Mutational analysis of an antibody Fv modelled against an acyl carrier protein

A serine in a conserved Asp-Ser-Leu motif distinguishes acyl carrier proteins, being the attachment point of their phosphopantetheine arm. Here an antibody Fv was modelled against the surface around that serine in an acyl carrier protein from Thermotogota. All structures and outcomes were computed, and none was tested by experiment.

Target: MTKNEVFGQIKKIIVEKFNLEEEEIKLGSSFVEDLGADSLDLVDLVMALEDEFGIKIEENDTDTLKCIEDVVNFIYEKLGGAADEEDVTEDVDEDSDEKVNADELDE

Starting Fv: VH: EVKLEESGGGLVQPGGSMKLSCVASGFTLDYAAMNWVRQSPEKGLEWVAEILTGTYSGVTYYAESVKGRFTISSDKSKRSVYLQMNNLRAEDTGIYFCSLRTHGVEYWGQGTLVTVSS VL: QAVVTQESALTTSPGETVTLTCRSSTGAAIKIHSVNWVQEKPDHLFTGLIGGTSNRAPGVPARFSGSLIGDKAALTITGAQTDDEAIYFCALITAEYIVFGGGTKLTVL

A model of the two together, with the target as the first chain:
């Protein structure tokens, strides 16, 4: 998946979990300071991300994931930069809705 | 019906230690934010510590006034949350409540009194 | 850390509508973070009324409602009853800490 596709899927999760409009969601949006997440919201988010992308997020990694961009970059690298997609300069497209299957070529 | 029952309070000297317990019933601790909150005449209600239960059990948060002295923990098999309080000070005196927070709903116990005095 | 401020006391009469407010020293925090409301009755009987700023807890009477009014969170009691005489606390809920207000003593005469 490209970074744009990853961001698009993350945006859908955030809209659902925080009951927000998509236009309120920016790469720089802080989960706590901008989106108002509490501790339970953060756990819900991590679980939704693990399920959507078929990955595991370790407790130590959660401390570095402060904003949406942090999560986009983390998930993109966990997925191994799917299929030689290495362009990191494009904005994430809202059209991305592909689900990463955890059973596929796990590193 | 959700019920929370605190125990373990009492009289203790400054510098001493005490362990509080909270037993939850009518609810599973698979996924919740469990909290200790204390009340005193001088400070009113003061949040003390939080532990998340379930998949990310062991995630904890502490008020600055208790960091390094208090430890919150849980035992899922006993449906219990604990507060280990070390190096107690007079200002730690109060009624300690266990509370369970879900998305927007809070349940409270009846409290246990902790008195730190010579 | 934010400081959360409430009226120290309010007086109302049975059948009247009364609104209790909750303000944060960092004004935007009330709009961003959830605010919970808790009722204290004698002897130290705490009941959660409102969570997520506006969501009434199960079993809480419909006369209790939570909202945002400007830069404040508000607890409104529509048609106050003598049984509503209590102390009401608001709490600002963040990911890393919880801050309680000083509490409002509501008298119903």
């Amino acid at each position: 998946m490209t970074k744009n596709e990853v961001f698009g899927q993350i945006k859908k999760i955030i809209v659902e979990k925080f009951n927000l409009e998509e236009e309120e969601i920016k790469l720089g949006s802080s989960f706590v300071e901008d989106l108002g997440a509490d501790s339970l919201d953060l756990v819900d988010l991590v679980m939704a991300l693990e399920d959507e992308f078929g990955i595991k997020i370790e407790e130590n990694d959660t401390d570095t994931l402060k904003c949406i961009e942090d999560v986009v970059n983390f998930i993109y690298e966990k997925l191994g930069g799917a299929a030689d997609e290495e362009d990191v300069t494009e904005d994430v497209d809202e059209d991305s809705d592909e689900k990463v299957n955890a059973d596929e070529l796990d590193e | 019906e959700v019920k929370l029952e605190e125990s373990g309070g009492g009289l203790v000297q400054p510098g001493g230690s005490m362990k509080l317990s909270c037993v939850a019933s009518g609810f599973t601790l698979d996924y919740a934010a469990m909290n200790w909150v204390r009340q005193s005449p001088e400070k009113g209600l003061e949040w003390v510590a939080e532990i998340l239960t379930g998949t990310y059990s062991g995630v904890t948060y502490y008020a600055e006034s208790v960091k390094g002295r208090f430890t919150i923990s849980s035992d899922k098999s006993k449906r219990s949350v604990y507060l280990q309080m070390n190096n107690l000070r007079a200002e730690d005196t109060g009624i300690y409540f266990c509370s369970l927070r879900t998305h927007g709903v809070e349940y409270w116990g009846q409290g246990t009194l902790v008195t730190v005095s010579s | 850390q934010a400081v959360v401020t409430q009226e120290s006391a309010l007086t109302t009469s049975p059948g009247e509508t009364v609104t209790l407010t909750c303000r944060s020293s960092t004004g935007a925090a009330i709009k961003i973070h959830s605010v919970n409301w808790v009722q204290e009755k004698p002897d130290h009987l705490f009941t959660g009324l409102i969570g997520g700023t506006s969501n009434r807890a199960p079993g809480v009477p419909a006369r209790f409602s939570g909202s945002l009014i400007g830069d404040k969170a508000a607890l409104t009691i529509t048609g106050a009853q003598t049984d509503d005489e209590a102390i009401y606390f608001c709490a600002l809920i963040t990911a890393e800490y919880i801050v309680f207000g000083g509490g409002t003593k509501l008298t119903v005469l």

Numbering is sequential along each chain, and antibody residues are marked VH or VL. Initially, VH E50 and R101 hydrogen-bonded to that serine, target S39, with VH R101 also forming a salt bridge to target D38. VH Y31, A33 and H103 surrounded target L40, while VL H33 lay against target V32.

The first trial, VH S57L with VL T94Y, ranked higher than the starting design. In CDR-H2, leucine reached target V46 and E59, where serine had made no lasting contact, although VH Y56 left target V43 and V46. VL position 94 remained peripheral, so the added nonpolar packing was the likelier cause. This variant became the current lead.

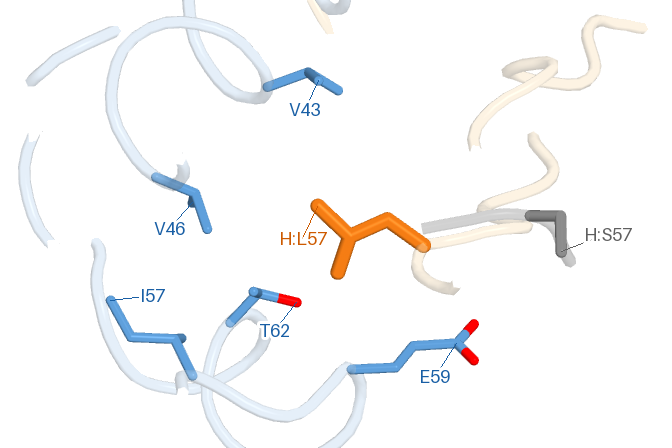
VH S57L near target V46 and E59, with the old binder overlaid on the new pose; old side chains are gray, new ones orange and target residues blue. Throughout, dashed lines are the polar contacts of just the one model drawn; only those that persist from model to model count as bonds in the text.

VH L52Q/L57E/G58T scored far below the current lead. No reliable complex was predicted. Leucines that had rested on target S39, V46 and E59 became polar, and the new glutamate may have been repelled by this acidic surface.

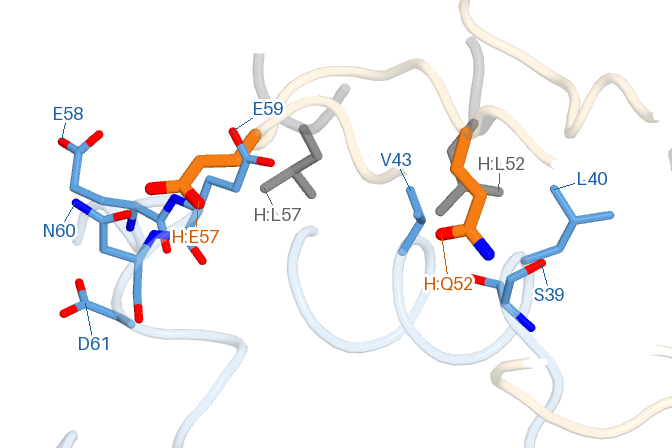
VH L52Q/L57E overlaid on the earlier pose, near target S39, V43 and E59.

With VH L52P/L57T, predicted affinity fell. Proline touched target V43 in place of S39, and threonine, apparently too short, lost the leucine's hold on target V46 and E59.

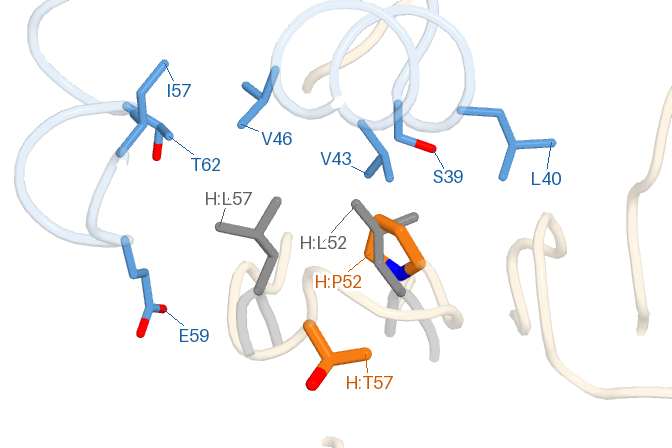
VH L52P/L57T with target S39, V43, V46 and E59.

VH A33Y/L52M/R101K was predicted to be severely damaging. The binding mode became uncertain. Tyrosine may have crowded target L40, where alanine had fitted, and lysine may not have reproduced arginine's bonding to both target D38 and S39.

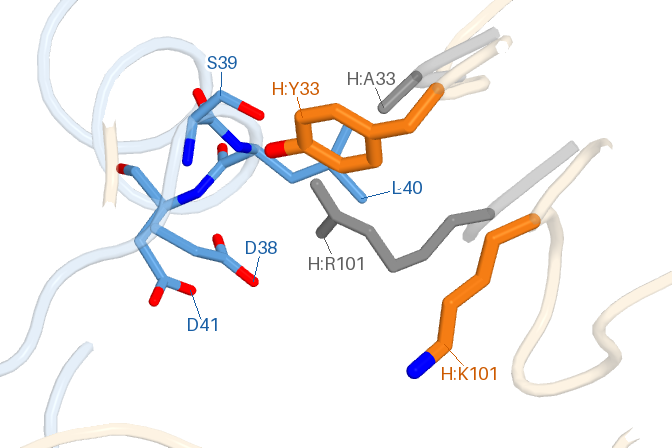
VH A33Y/R101K overlaid on the earlier pose, near target D38, S39 and L40.

VH V59G with VL I32T ranked lower. Both original residues had only grazed the target, and VL H33 traded packing on target V32 for a hydrogen bond to its backbone and contact with G36. These small changes offered no clear explanation.

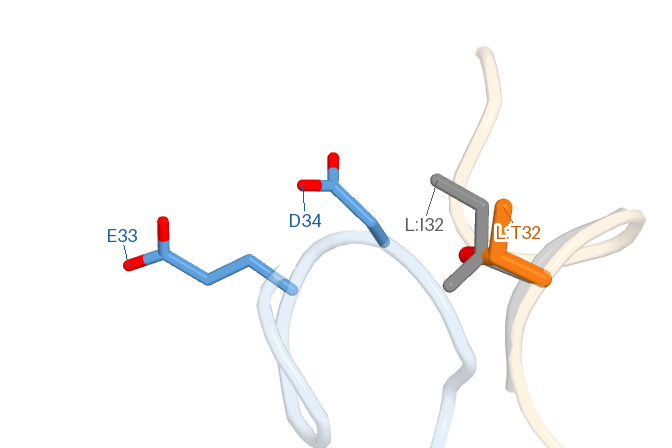
VL I32T near target E33 and D34, with the old binder overlaid on the new pose.

VH Y56E/H103N was inferior by the score. Glutamate exchanged the tyrosine's hydrogen bond to target E50 for a salt bridge to target K56. In CDR-H3, asparagine lost the histidine's contacts with target L40, D41 and D44, which may have outweighed the new ion pair.

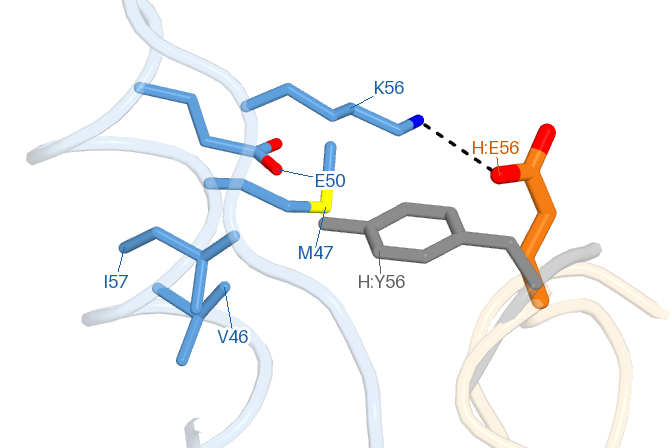
VH Y56E with target E50 and K56.

VH T53I/Y56R scored above the current lead. Where tyrosine had hydrogen-bonded to target E50, arginine formed salt bridges with target E50 and E58 and bonded to the I57 backbone. It also lay against target K56, despite their like charges. VH position 53 made no stable contact before or after, so charge complementarity probably explained the gain. Both mutations were retained.

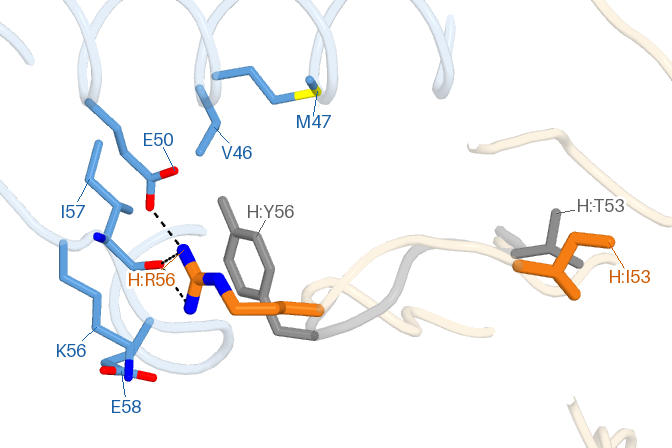
VH T53I/Y56R with target E50, K56, I57 and E58.

Predicted affinity rose with VH Y31G/T55V/G58F. Valine settled onto target V43, which threonine had only brushed, and the backbone of VH F58 hydrogen-bonded to target E59. VH L52 gained target V43, and VH L57 gained target E58. Glycine in CDR-H1 surrendered the tyrosine's contacts with target L40, V43, D44 and M47, perhaps a price offset by closer CDR-H2 packing. This became the current lead.

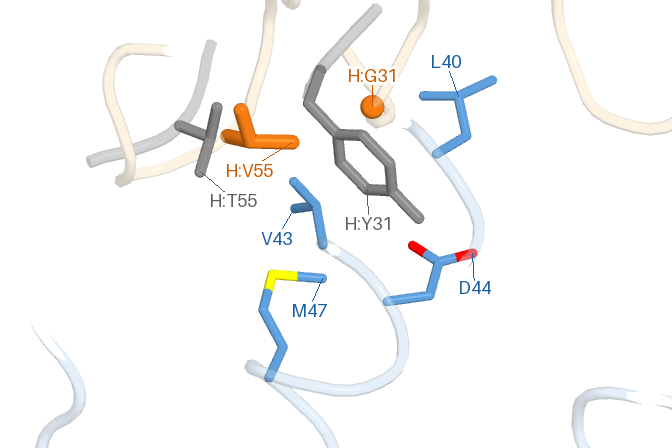
VH Y31G/T55V with target L40, V43, D44 and M47.

VH E50L/R56G ranked much lower. The complex could not be placed with confidence. The mutations removed both the glutamate that bonded to target S39 and the arginine that bridged target E50 and E58, and either loss could have been responsible.

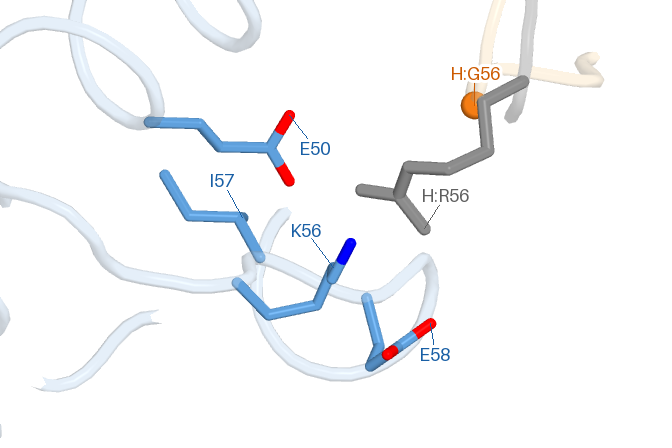
VH R56G overlaid on the earlier pose, near target E50 and E58.

For VH F58D with VL H33V, predicted affinity fell sharply. No dependable pose emerged. Aspartate put negative charge at a position that had bonded to target E59, a plausible source of repulsion, while valine replaced the CDR-L1 histidine that had covered target V32.

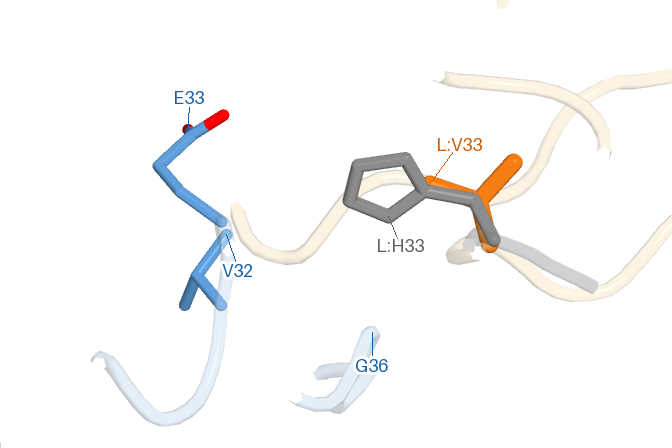
VL H33V overlaid on the earlier pose, near target V32 and G36.

VH R56S/L57Y was markedly inferior by the score. Tyrosine kept the leucine's partners and added target T62, but serine made none of the arginine's bonds. Contacts from VH V55, VH F58 and VL H33 also disappeared, suggesting that extra bulk could not replace the charged anchor.

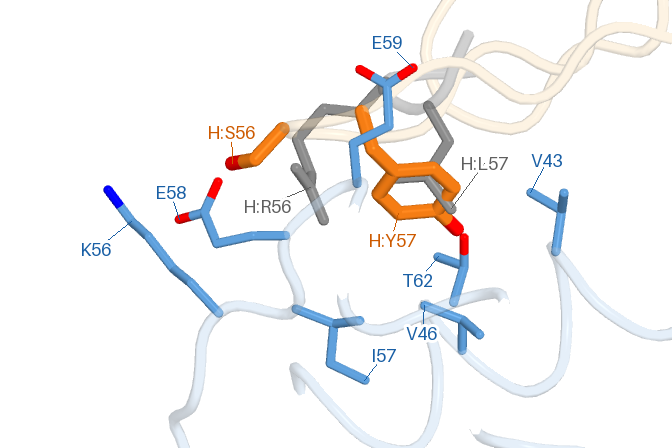
VH R56S/L57Y with target V46, E58, E59 and T62.

VH A32N with VL I32T/H33M scored far below the current lead. The predicted arrangement was unreliable. Of the replaced residues, only VL H33 had been in firm contact, with target V32, although the others may have shaped their loops.

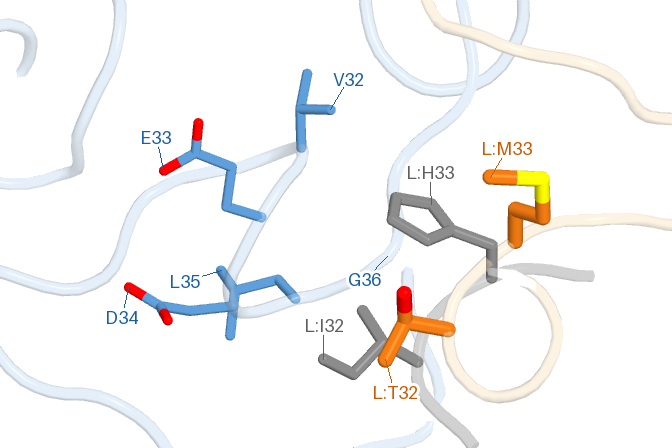
VL I32T/H33M with target V32, E33 and G36.

VL H33N/I93Y was predicted to be damaging. Asparagine lost the histidine's contact with target V32, and tyrosine in CDR-L3 only skimmed target D38, against which isoleucine had fitted. New contacts elsewhere with target G36 and L40 apparently did not compensate.

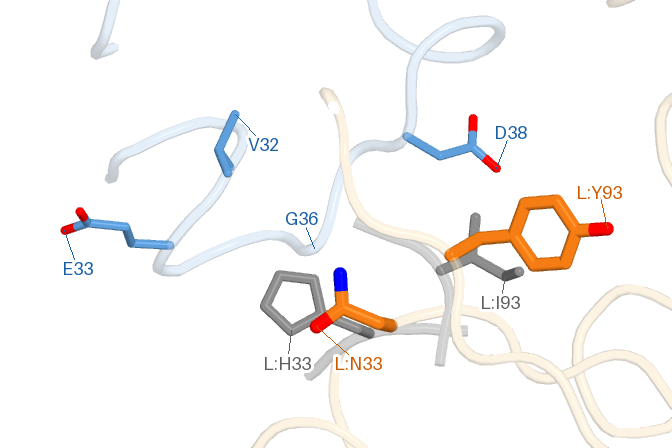
VL H33N/I93Y with target V32, G36 and D38.

VH G31F/L57E ranked far lower. Phenylalanine reached target L40, V43 and D44, largely out of the glycine's range, but glutamate lost target V46 and sat beside target E58 and E59. The pose shifted, and VH L52 and V55 left target V43. Charge repulsion was a likely contributor.

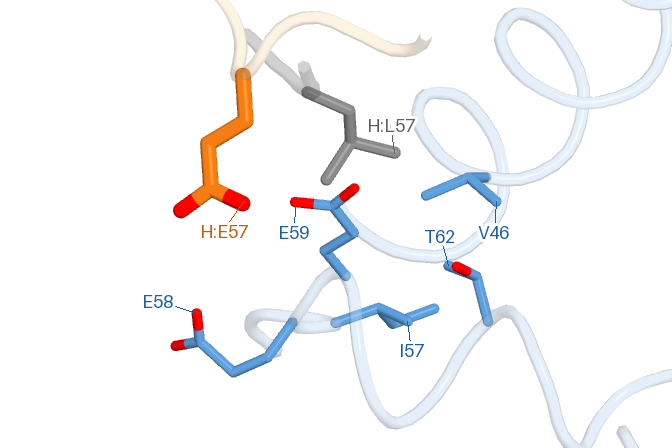
VH L57E with target V46, E58 and E59.

Predicted affinity fell steeply with VH L52V/R101Q. Valine preserved the contacts with target S39 and V43 and added L40. Neutral glutamine, however, lost the salt bridge to target D38 and the hydrogen bond to S39, making it the more probable cause.

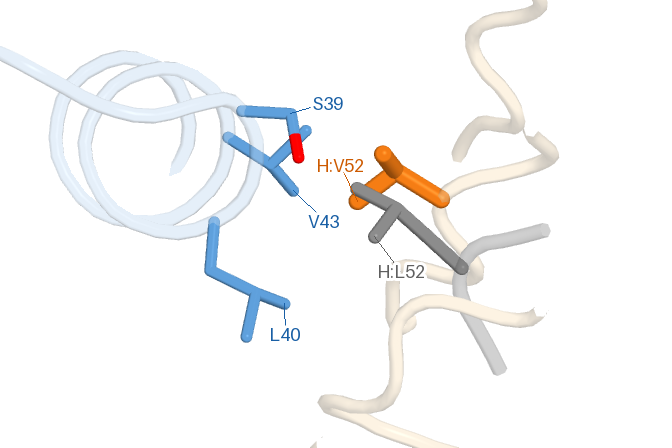
VH L52V with target S39, L40 and V43.

VH V55W/R56N with VL H33D was predicted to be strongly damaging. In a shifted pose, tryptophan engaged target M47, E50 and D51 instead of V43. Asparagine hydrogen-bonded to target E50 but could form no salt bridge, and aspartate lost target V32. The new contacts seemed a poor exchange for the old.

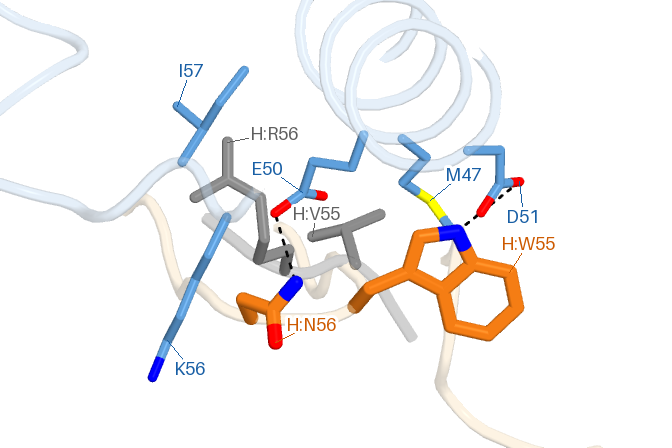
VH V55W/R56N near target M47, E50 and D51, with the old binder overlaid on the new pose.

VH R56M with VL I32L scored much lower. Methionine still lay against target K56 but lacked the arginine's polar bonds, and the contacts of VH V55 and F58 were lost. VL L32 merely gained target G36, so a long side chain without charge appeared insufficient at VH position 56.

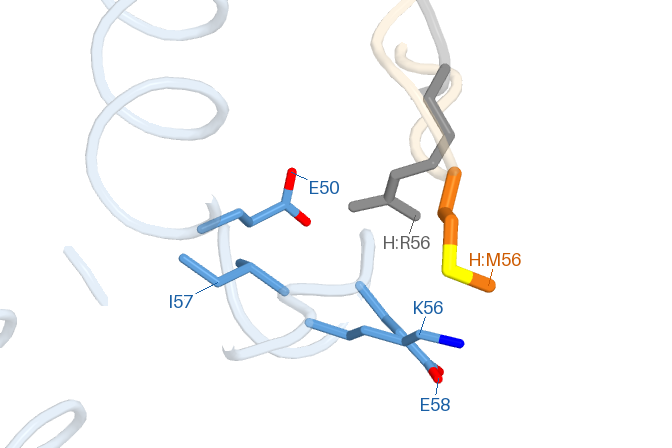
VH R56M with target E50, K56, I57 and E58.

The best design overall carried VH Y31G/T53I/T55V/Y56R/S57L/G58F and VL T94Y. It ranked far above the starting Fv, and its interface was predicted with confidence.

Final Fv: VH: EVKLEESGGGLVQPGGSMKLSCVASGFTLDGAAMNWVRQSPEKGLEWVAEILIGVRLFVTYYAESVKGRFTISSDKSKRSVYLQMNNLRAEDTGIYFCSLRTHGVEYWGQGTLVTVSS VL: QAVVTQESALTTSPGETVTLTCRSSTGAAIKIHSVNWVQEKPDHLFTGLIGGTSNRAPGVPARFSGSLIGDKAALTITGAQTDDEAIYFCALIYAEYIVFGGGTKLTVL

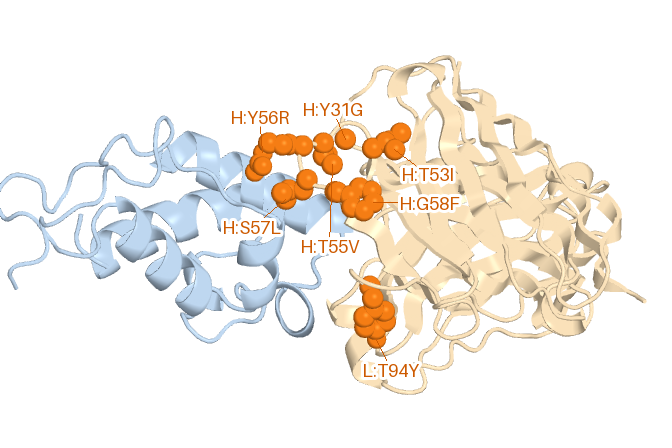
The final complex, with the target pale blue, the binder pale orange and side chains differing from the start as orange spheres.

Because mutations were always combined, the role of each remained an inference. The predictions favored arginines facing the target's acidic groups, VH R101 at target D38 and S39, and VH R56 at target E50 and E58, with VH E50 also bonding to the serine. Between these anchors they favored modest nonpolar side chains: VH A33 on target L40, VH L52 and V55 on target V43, and VH L57 on target V46. VH H103 against target L40, D41 and D44, a backbone bond from VH F58 to target E59, and VL H33, I93 and A95 over target V32 and D38 completed the interface. The changes to avoid, by these predictions, were replacing either arginine or either of these histidines, and placing acidic residues at VH 57 or 58, opposite target E58 and E59.